# Mutations in a nanobody against a DUF424 domain-containing protein

The target is a DUF424 domain-containing protein, and the sequence used here may cover just one domain of it.

Target sequence: MTDDEGTDAPADSGLLLTERETEEGLLVSVCDENVLGETFEDGELSLAVTEEFYGGDPASAETVVASLARCDTANLVGSTAVEIAIDQGFVDEANVLDIDGTRHAQLLWM

Starting nanobody (VHH): QVQLQESGGGLVQAGGSLRLSCTTSGFLSSSDVLSWFRQAPGEEREFVGEISVLGILTRYADSVKGRFTISRDNAKNTFYLQMNSLKTEDTAVYYCARSRRFRVEVRPELYDPWGQGTQVTVSS

Predicted starting complex, target first:
Amino acid sequence: MTDDEGTDAPADSGLLLTERETEEGLLVSVCDENVLGETFEDGELSLAVTEEFYGGDPASAETVVASLARCDTANLVGSTAVEIAIDQGFVDEANVLDIDGTRHAQLLWM
Amino acid sequence: QVQLQESGGGLVQAGGSLRLSCTTSGFLSSSDVLSWFRQAPGEEREFVGEISVLGILTRYADSVKGRFTISRDNAKNTFYLQMNSLKTEDTAVYYCARSRRFRVEVRPELYDPWGQGTQVTVSS
Repeated sequence: MTDDEGTDAPADSGLLLTERETEEGLLVSVCDENVLGETFEDGELSLAVTEEFYGGDPASAETVVASLARCDTANLVGSTAVEIAIDQGFVDEANVLDIDGTRHAQLLWM
Repeated sequence: QVQLQESGGGLVQAGGSLRLSCTTSGFLSSSDVLSWFRQAPGEEREFVGEISVLGILTRYADSVKGRFTISRDNAKNTFYLQMNSLKTEDTAVYYCARSRRFRVEVRPELYDPWGQGTQVTVSS
């Protein structure tokens, strides 16, 4: 049986993706796999990267971009996740939070 | 349209505790942030702390960190400010306010709407 998974970069891009339907529309959560379950604190700020909210399926950068482009809102944690959104022009770098060596951003399509 | 109403203010002795409530009506987006500010007579409004609607981000002013805790009621559109180890300098009118996103800088003009305020008086 031949392996049909000769697609783009493998899903070990280090990204986890969750999509949820909510009353406000499609909510997307993206995090770097290596920050899942951690809490980051920096001065006044605290960020909890909970599995309930950020635990999702491994996803390629291409899949993440597609989800972000069609979502109504998104929350992103981690250098890789946030950089993808900045590079695509989905998030203004001036609105990115830097917290204890990780990054957080929100995407609002309104 | 979102509306906010504070309650739970009152007179308390220094060292005591008090819990304020902020009841929200209308739709809150997952990107929204609920914040507490306070204002003493003759002063500008001072940021106290905030929590994202999703509960994944919090921020507290240095003057209250470790003494005050913001939380949400899972079953209600209600947020709380638990104030412990109160000091006379905590005397102020406390306001809850909403921002449409978690901001890098806290700027009062970026919050809308605001509640009408509840008085907290800490006596020695």

Numbering runs sequentially along each chain and follows no antibody scheme. The structures and the effects on binding are all computed, not measured, and may be mistaken.

The site on the target spans an acidic loop at Glu23 and Glu24, an exposed strand from Leu45 to Ala48, the helical residues Phe53 and Tyr54, and a strand surface carrying Leu97, His104, Gln106 and Leu108. At the start, the nanobody's CDR1 meets the acidic loop, CDR2 pairs backbone to backbone with the exposed strand, and CDR3 lies over Leu97 and Gln106. Each trial makes one mutation in the working design, the best nanobody up to that point.

Trial 1. Isoleucine in place of Leu54, in CDR2, is predicted to be deleterious. Both side chains rest against the target's Phe53, but nearby contacts shift: the binder's Ile56 picks up target Leu47, while its Leu57 leaves target His104. Branching closer to the backbone may nudge the loop into a poorer fit. Leucine stays.

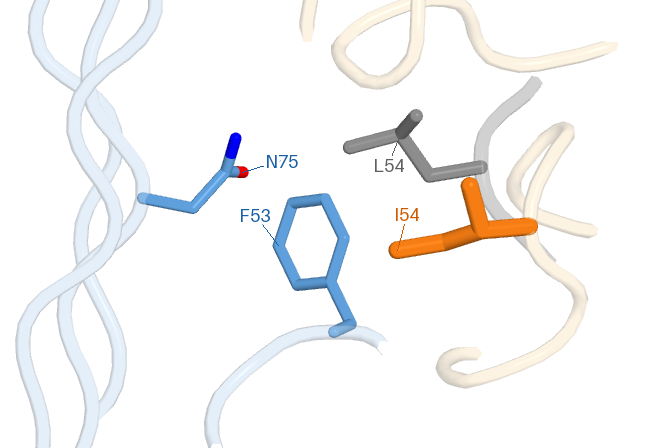
Isoleucine (orange, the new side chain) in place of Leu54 (gray, the old), with target residues Phe53 and Asn75 in blue. Each close-up shows one of several predicted models, with close polar atoms joined by dashes; only those that persist from model to model count as bonds in the text.

Trial 2. With asparagine in place of Ser30, in CDR1, predicted affinity rises. The serine side chain hydrogen-bonds to the target's Glu24 and Thr73, whereas asparagine bonds to Thr22 and lies against Glu24, keeping the backbone bond to Glu24 and the contact with Leu27. Elsewhere, the binder's Leu54 gains target Leu27 and its Ile56 loses target Tyr54. The longer amide plausibly suits the spacing of the polar groups around this loop. Asn30 joins the working design.

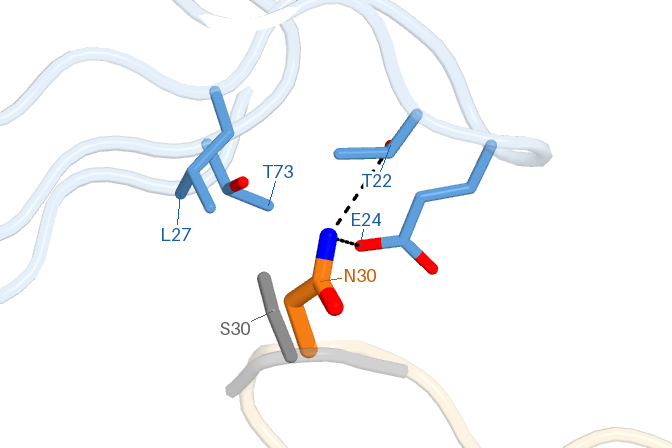
Asparagine in place of Ser30, with the target's Thr22, Glu24, Leu27 and Thr73.

Trial 3. Alanine in place of Ser31, the next residue in CDR1, is predicted to be neutral. Alanine touches the target's Leu108 just as serine does, which suggests that the hydroxyl contributes little. The working design keeps serine.

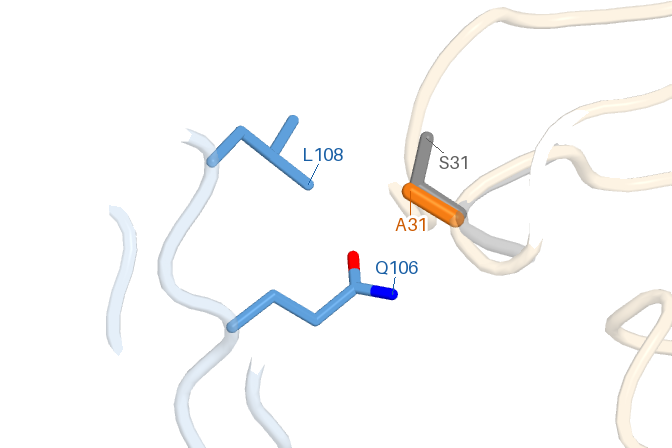
Alanine in place of Ser31, beside the target's Gln106 and Leu108.

Trial 4. Alanine in place of Ser99, in CDR3, comes out behind in the prediction. Neither residue makes a lasting contact with the target, so the interface contacts do not explain the result. The hydroxyl might help shape the nanobody's own loop, though that is conjecture. Serine is retained.

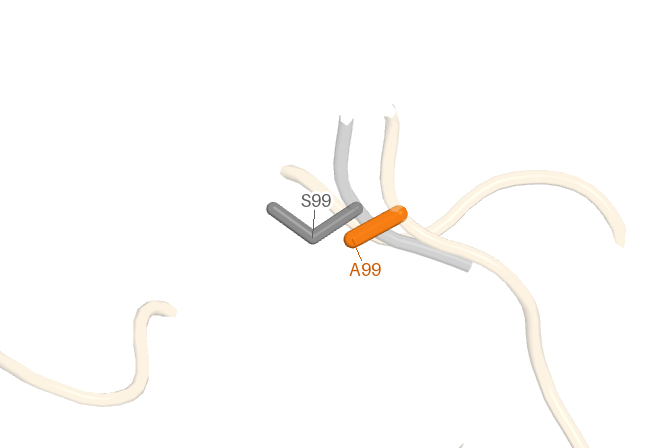
Alanine in place of Ser99, with no target residue near enough to be drawn.

Trial 5. Isoleucine in place of Phe27, in CDR1, leaves predicted affinity about the same. The phenyl ring leans on the target's Glu24, while isoleucine only grazes Glu23 and Glu24. A hydrophobic contact with this charged loop is apparently worth little, so loosening it has no clear cost. The mutation is not carried forward.

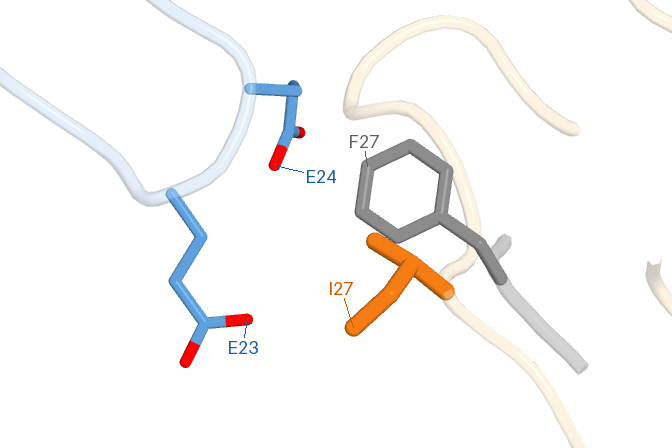
Isoleucine in place of the binder's Phe27, near the target's Glu23 and Glu24.

Trial 6. Methionine in place of Ile56, in CDR2, is predicted to be beneficial. The backbone pairing with the target's Ala48 survives, as does the contact with Phe53, and the side chain gives up Asn75 to lie against Ala48 itself. The binder's Ser31 also gains a backbone hydrogen bond to target Gln106. A flexible, unbranched chain may settle more easily along the target's strand. The working design now carries Asn30 and Met56.

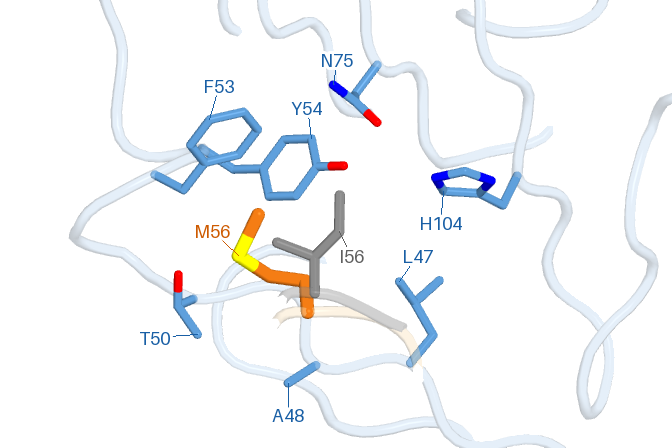
Methionine in place of Ile56, among target residues including Ala48, Thr50, Phe53 and Asn75.

Trial 7. With tyrosine in place of Ser31, predicted affinity falls sharply. Serine sits against the target's Leu108 with its backbone bonded to Gln106. Tyrosine abandons both, instead bonding to Glu24 and touching Leu27 and Thr73. The binder's Asn30 loses its hydrogen bonds to target Thr22 and Glu24, so the large ring seems to intrude on its neighbor's territory. Serine stays.

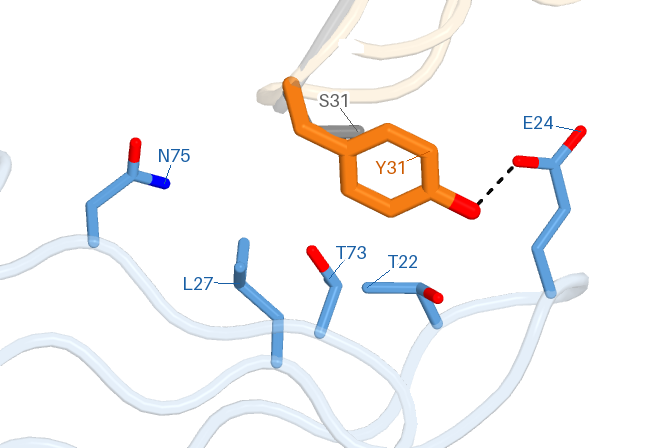
Tyrosine in place of Ser31, with the old binder laid onto the new pose and the target's Thr22, Glu24, Leu27, Thr73 and Asn75 drawn.

Trial 8. Methionine in place of Phe102, in CDR3, comes out level in the prediction. It keeps the contact with the target's Leu97 and the backbone bond to Gln106, but no longer reaches Leu45. The binder's Leu57 also slips away from target Leu97 and His104. Those losses carry no evident penalty, perhaps because methionine still supplies hydrophobic cover here. Phenylalanine remains in the working design.

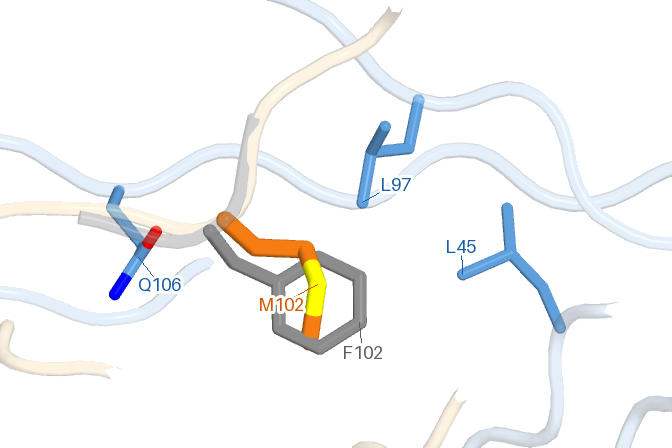
Methionine in place of Phe102, with the target's Leu45, Leu97 and Gln106.

Trial 9. Arginine in place of Asn30 makes the nanobody far less likely to bind, by the model. Asparagine hydrogen-bonds to the target's Thr22 and Glu24 and touches Leu27. The arginine variant cannot be placed reliably on the target, so there are no new contacts to interpret. A positive charge looks attractive beside an acidic loop, but a spot that accepts serine and asparagine probably lacks room for so long a side chain. Asn30 is kept.

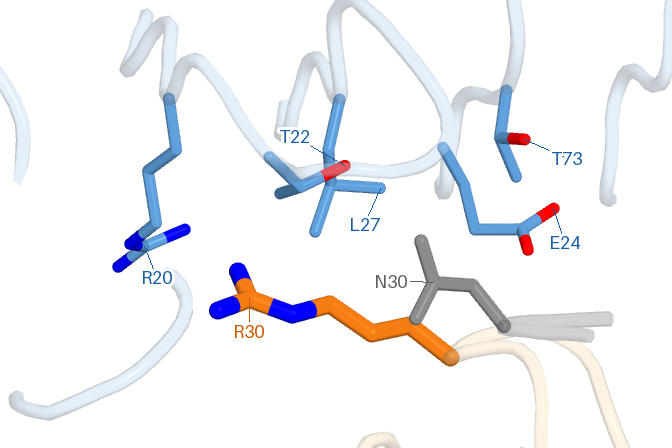
Arginine in place of Asn30, with the target's Arg20, Thr22, Glu24, Leu27 and Thr73.

Trial 10. Histidine in place of Leu57, in CDR2, is predicted to be strongly deleterious. Leucine nestles among the target's Leu47, Leu97 and His104, and with histidine the model finds no dependable arrangement of the complex. A flat, polar ring is probably a poor match for this largely hydrophobic patch. The working design is unchanged.

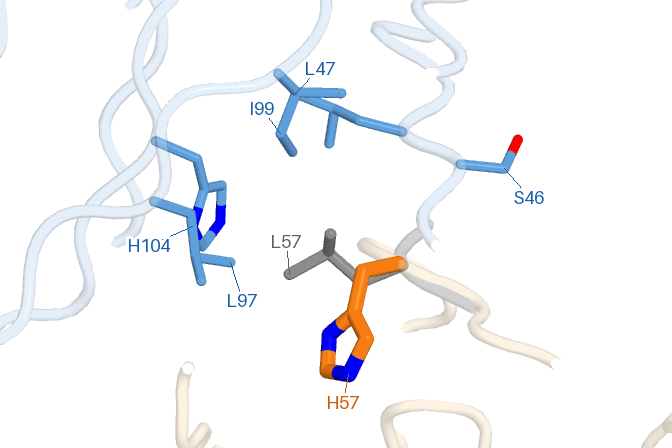
Histidine in place of Leu57, with the variant laid onto the earlier design's pose beside the target's Leu47, Leu97, Ile99 and His104.

Trial 11. With glutamate in place of Gly55, in CDR2, predicted affinity increases. Glycine has no consistent contact with the target, whereas glutamate runs alongside its Phe53, Asn75 and His104 and hydrogen-bonds to Tyr54 and His104. The neighbors adjust: the binder's Met56 moves from target Phe53 to Thr50, and its Leu54 leaves target Leu27. The gain likely comes from filling unused space and presenting a carboxylate to hydrogen-bond donors there. Glu55 is carried forward with Asn30 and Met56.

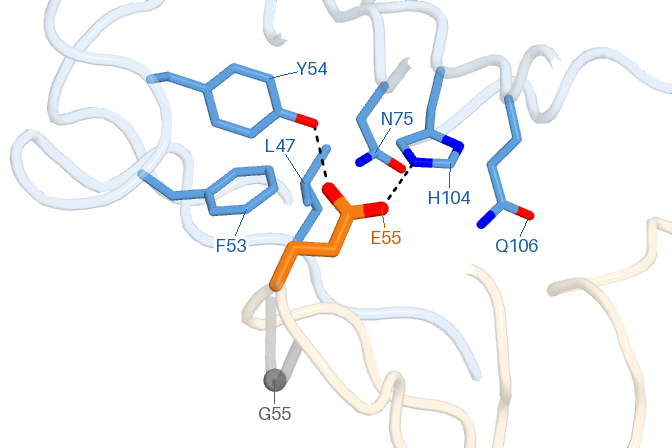
Glutamate in place of Gly55, among target residues including Phe53, Tyr54, Asn75 and His104.

Trial 12. Leucine in place of Val104, in CDR3, comes out behind in the prediction. Both residues touch the target's Asn95 and Leu97, so the contacts offer no explanation. The compact valine may simply fit better, and it stays.

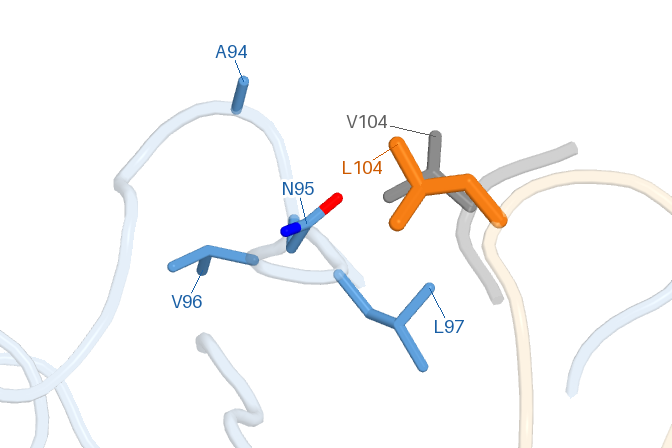
Leucine in place of the binder's Val104, next to the target's Ala94, Asn95, Val96 and Leu97.

Trial 13. Glycine in place of Leu54 is predicted to be neutral. Contact with the target's Phe53 all but disappears. The binder's Asn30 also loses its bond to target Thr22, and its Glu55 and Leu57 lose touch with target Asn75 and Leu97, respectively. The leucine side chain appears dispensable, which suggests that isoleucine's earlier cost comes from its shape or its effect on the backbone. With nothing gained, leucine is retained.

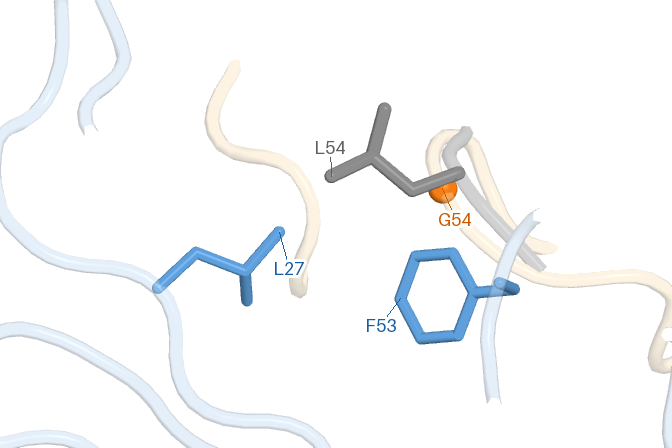
Glycine in place of Leu54, with the target's Leu27 and Phe53.

Trial 14. With phenylalanine in place of Ser31, predicted affinity decreases. The ring keeps the target's Leu108 and spreads over Thr73, Ala74, Gln106 and Leu107. However, the backbone bonds to target Gln106 from this position and from the binder's Phe102 are lost, and its Asn30 parts from target Leu27. As with tyrosine, bulk here seems to disturb more than the added surface repays. Serine stays.

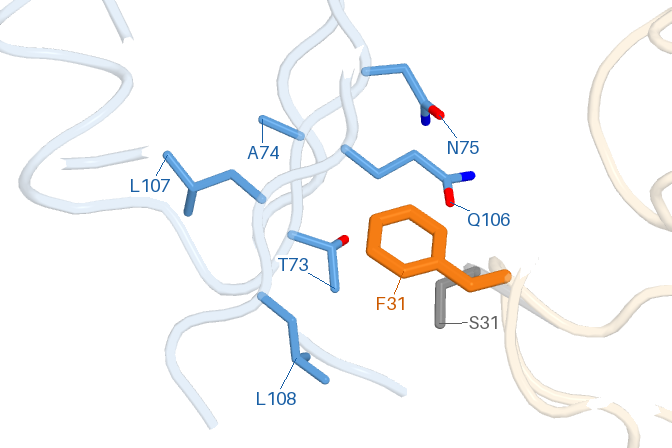
Phenylalanine in place of Ser31, with target residues including Thr73, Ala74, Gln106, Leu107 and Leu108.

Trial 15. Arginine in place of Glu55 comes out far behind in the prediction. Glutamate's hydrogen bonds to the target's Tyr54 and His104 vanish, and arginine finds no stable partner. The binder's Ser31, Met56 and Leu57 also lose target Gln106, Thr50 and His104, respectively. Since glycine is tolerated here without contacts, arginine's length or positive charge probably adds a penalty of its own. Glutamate is kept.

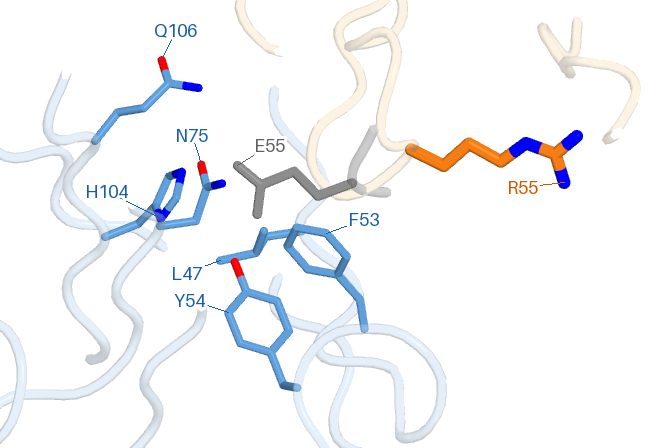
Arginine in place of Glu55, with target residues including Phe53, Tyr54, Asn75 and His104.

Trial 16. Tyrosine in place of Val104 makes the design less likely to bind, by the model. The ring keeps the target's Leu97 and exchanges Asn95 for Leu45. The binder's Asn30 gains a bond to target Thr73, but its Ser31 and Phe102 lose their backbone bonds to target Gln106, and its Leu57 leaves target Leu97. Changes across all the CDRs suggest that the larger residue shifts how the nanobody sits. Valine remains.

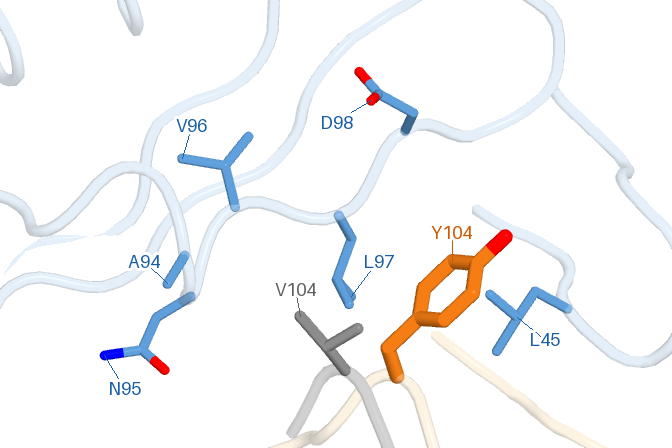
Tyrosine in place of the binder's Val104, with target residues including Leu45, Asn95 and Leu97.

Trial 17. With asparagine in place of Leu57, predicted affinity falls steeply. Leucine lies against the target's Leu47, Leu97 and His104, while the variant yields no trustworthy bound structure. Asparagine is close to leucine in size, so, taken together with histidine, it points to polarity as the likely problem. Leucine stays.

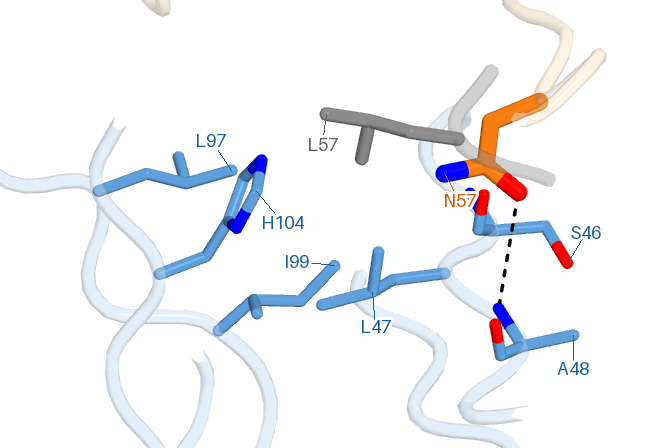
Asparagine in place of Leu57, with target residues including Leu47, Leu97, Ile99 and His104.

The best design overall is the one formed in trial 11, with asparagine in place of Ser30, glutamate in place of Gly55 and methionine in place of Ile56. It comes out far ahead of the starting nanobody in the prediction, and its interface is modelled with confidence.

Final sequence: QVQLQESGGGLVQAGGSLRLSCTTSGFLSNSDVLSWFRQAPGEEREFVGEISVLEMLTRYADSVKGRFTISRDNAKNTFYLQMNSLKTEDTAVYYCARSRRFRVEVRPELYDPWGQGTQVTVSS

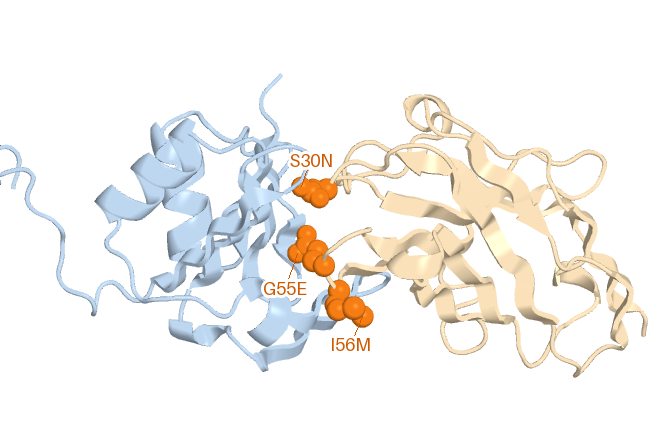
The whole final complex, with the target in pale blue, the binder in pale orange and the mutated side chains Asn30, Glu55 and Met56 as orange spheres.

The predictions favor a binder that pairs with the target's exposed strand, through backbone bonds from its Met56, Thr58 and Tyr60 to target Ala48, Ser46 and Glu44. Along that stretch of the binder, they prefer glutamate at 55 to reach target Tyr54 and His104, methionine over isoleucine at 56, and a hydrophobic leucine at 57 against target Leu47 and Leu97.

In CDR1, they favor a modest polar side chain at 30, with asparagine the best tried, and a small one at 31. In CDR3, they favor serine at 99, a hydrophobic residue such as phenylalanine or methionine at 102, and a compact valine at 104. Binder positions 27 and 54 allow some latitude, although isoleucine at 54 is disfavored. The mutations to avoid, by the model, are polar residues at 57, arginine at 30 or 55, aromatic rings at 31 and larger side chains at 104.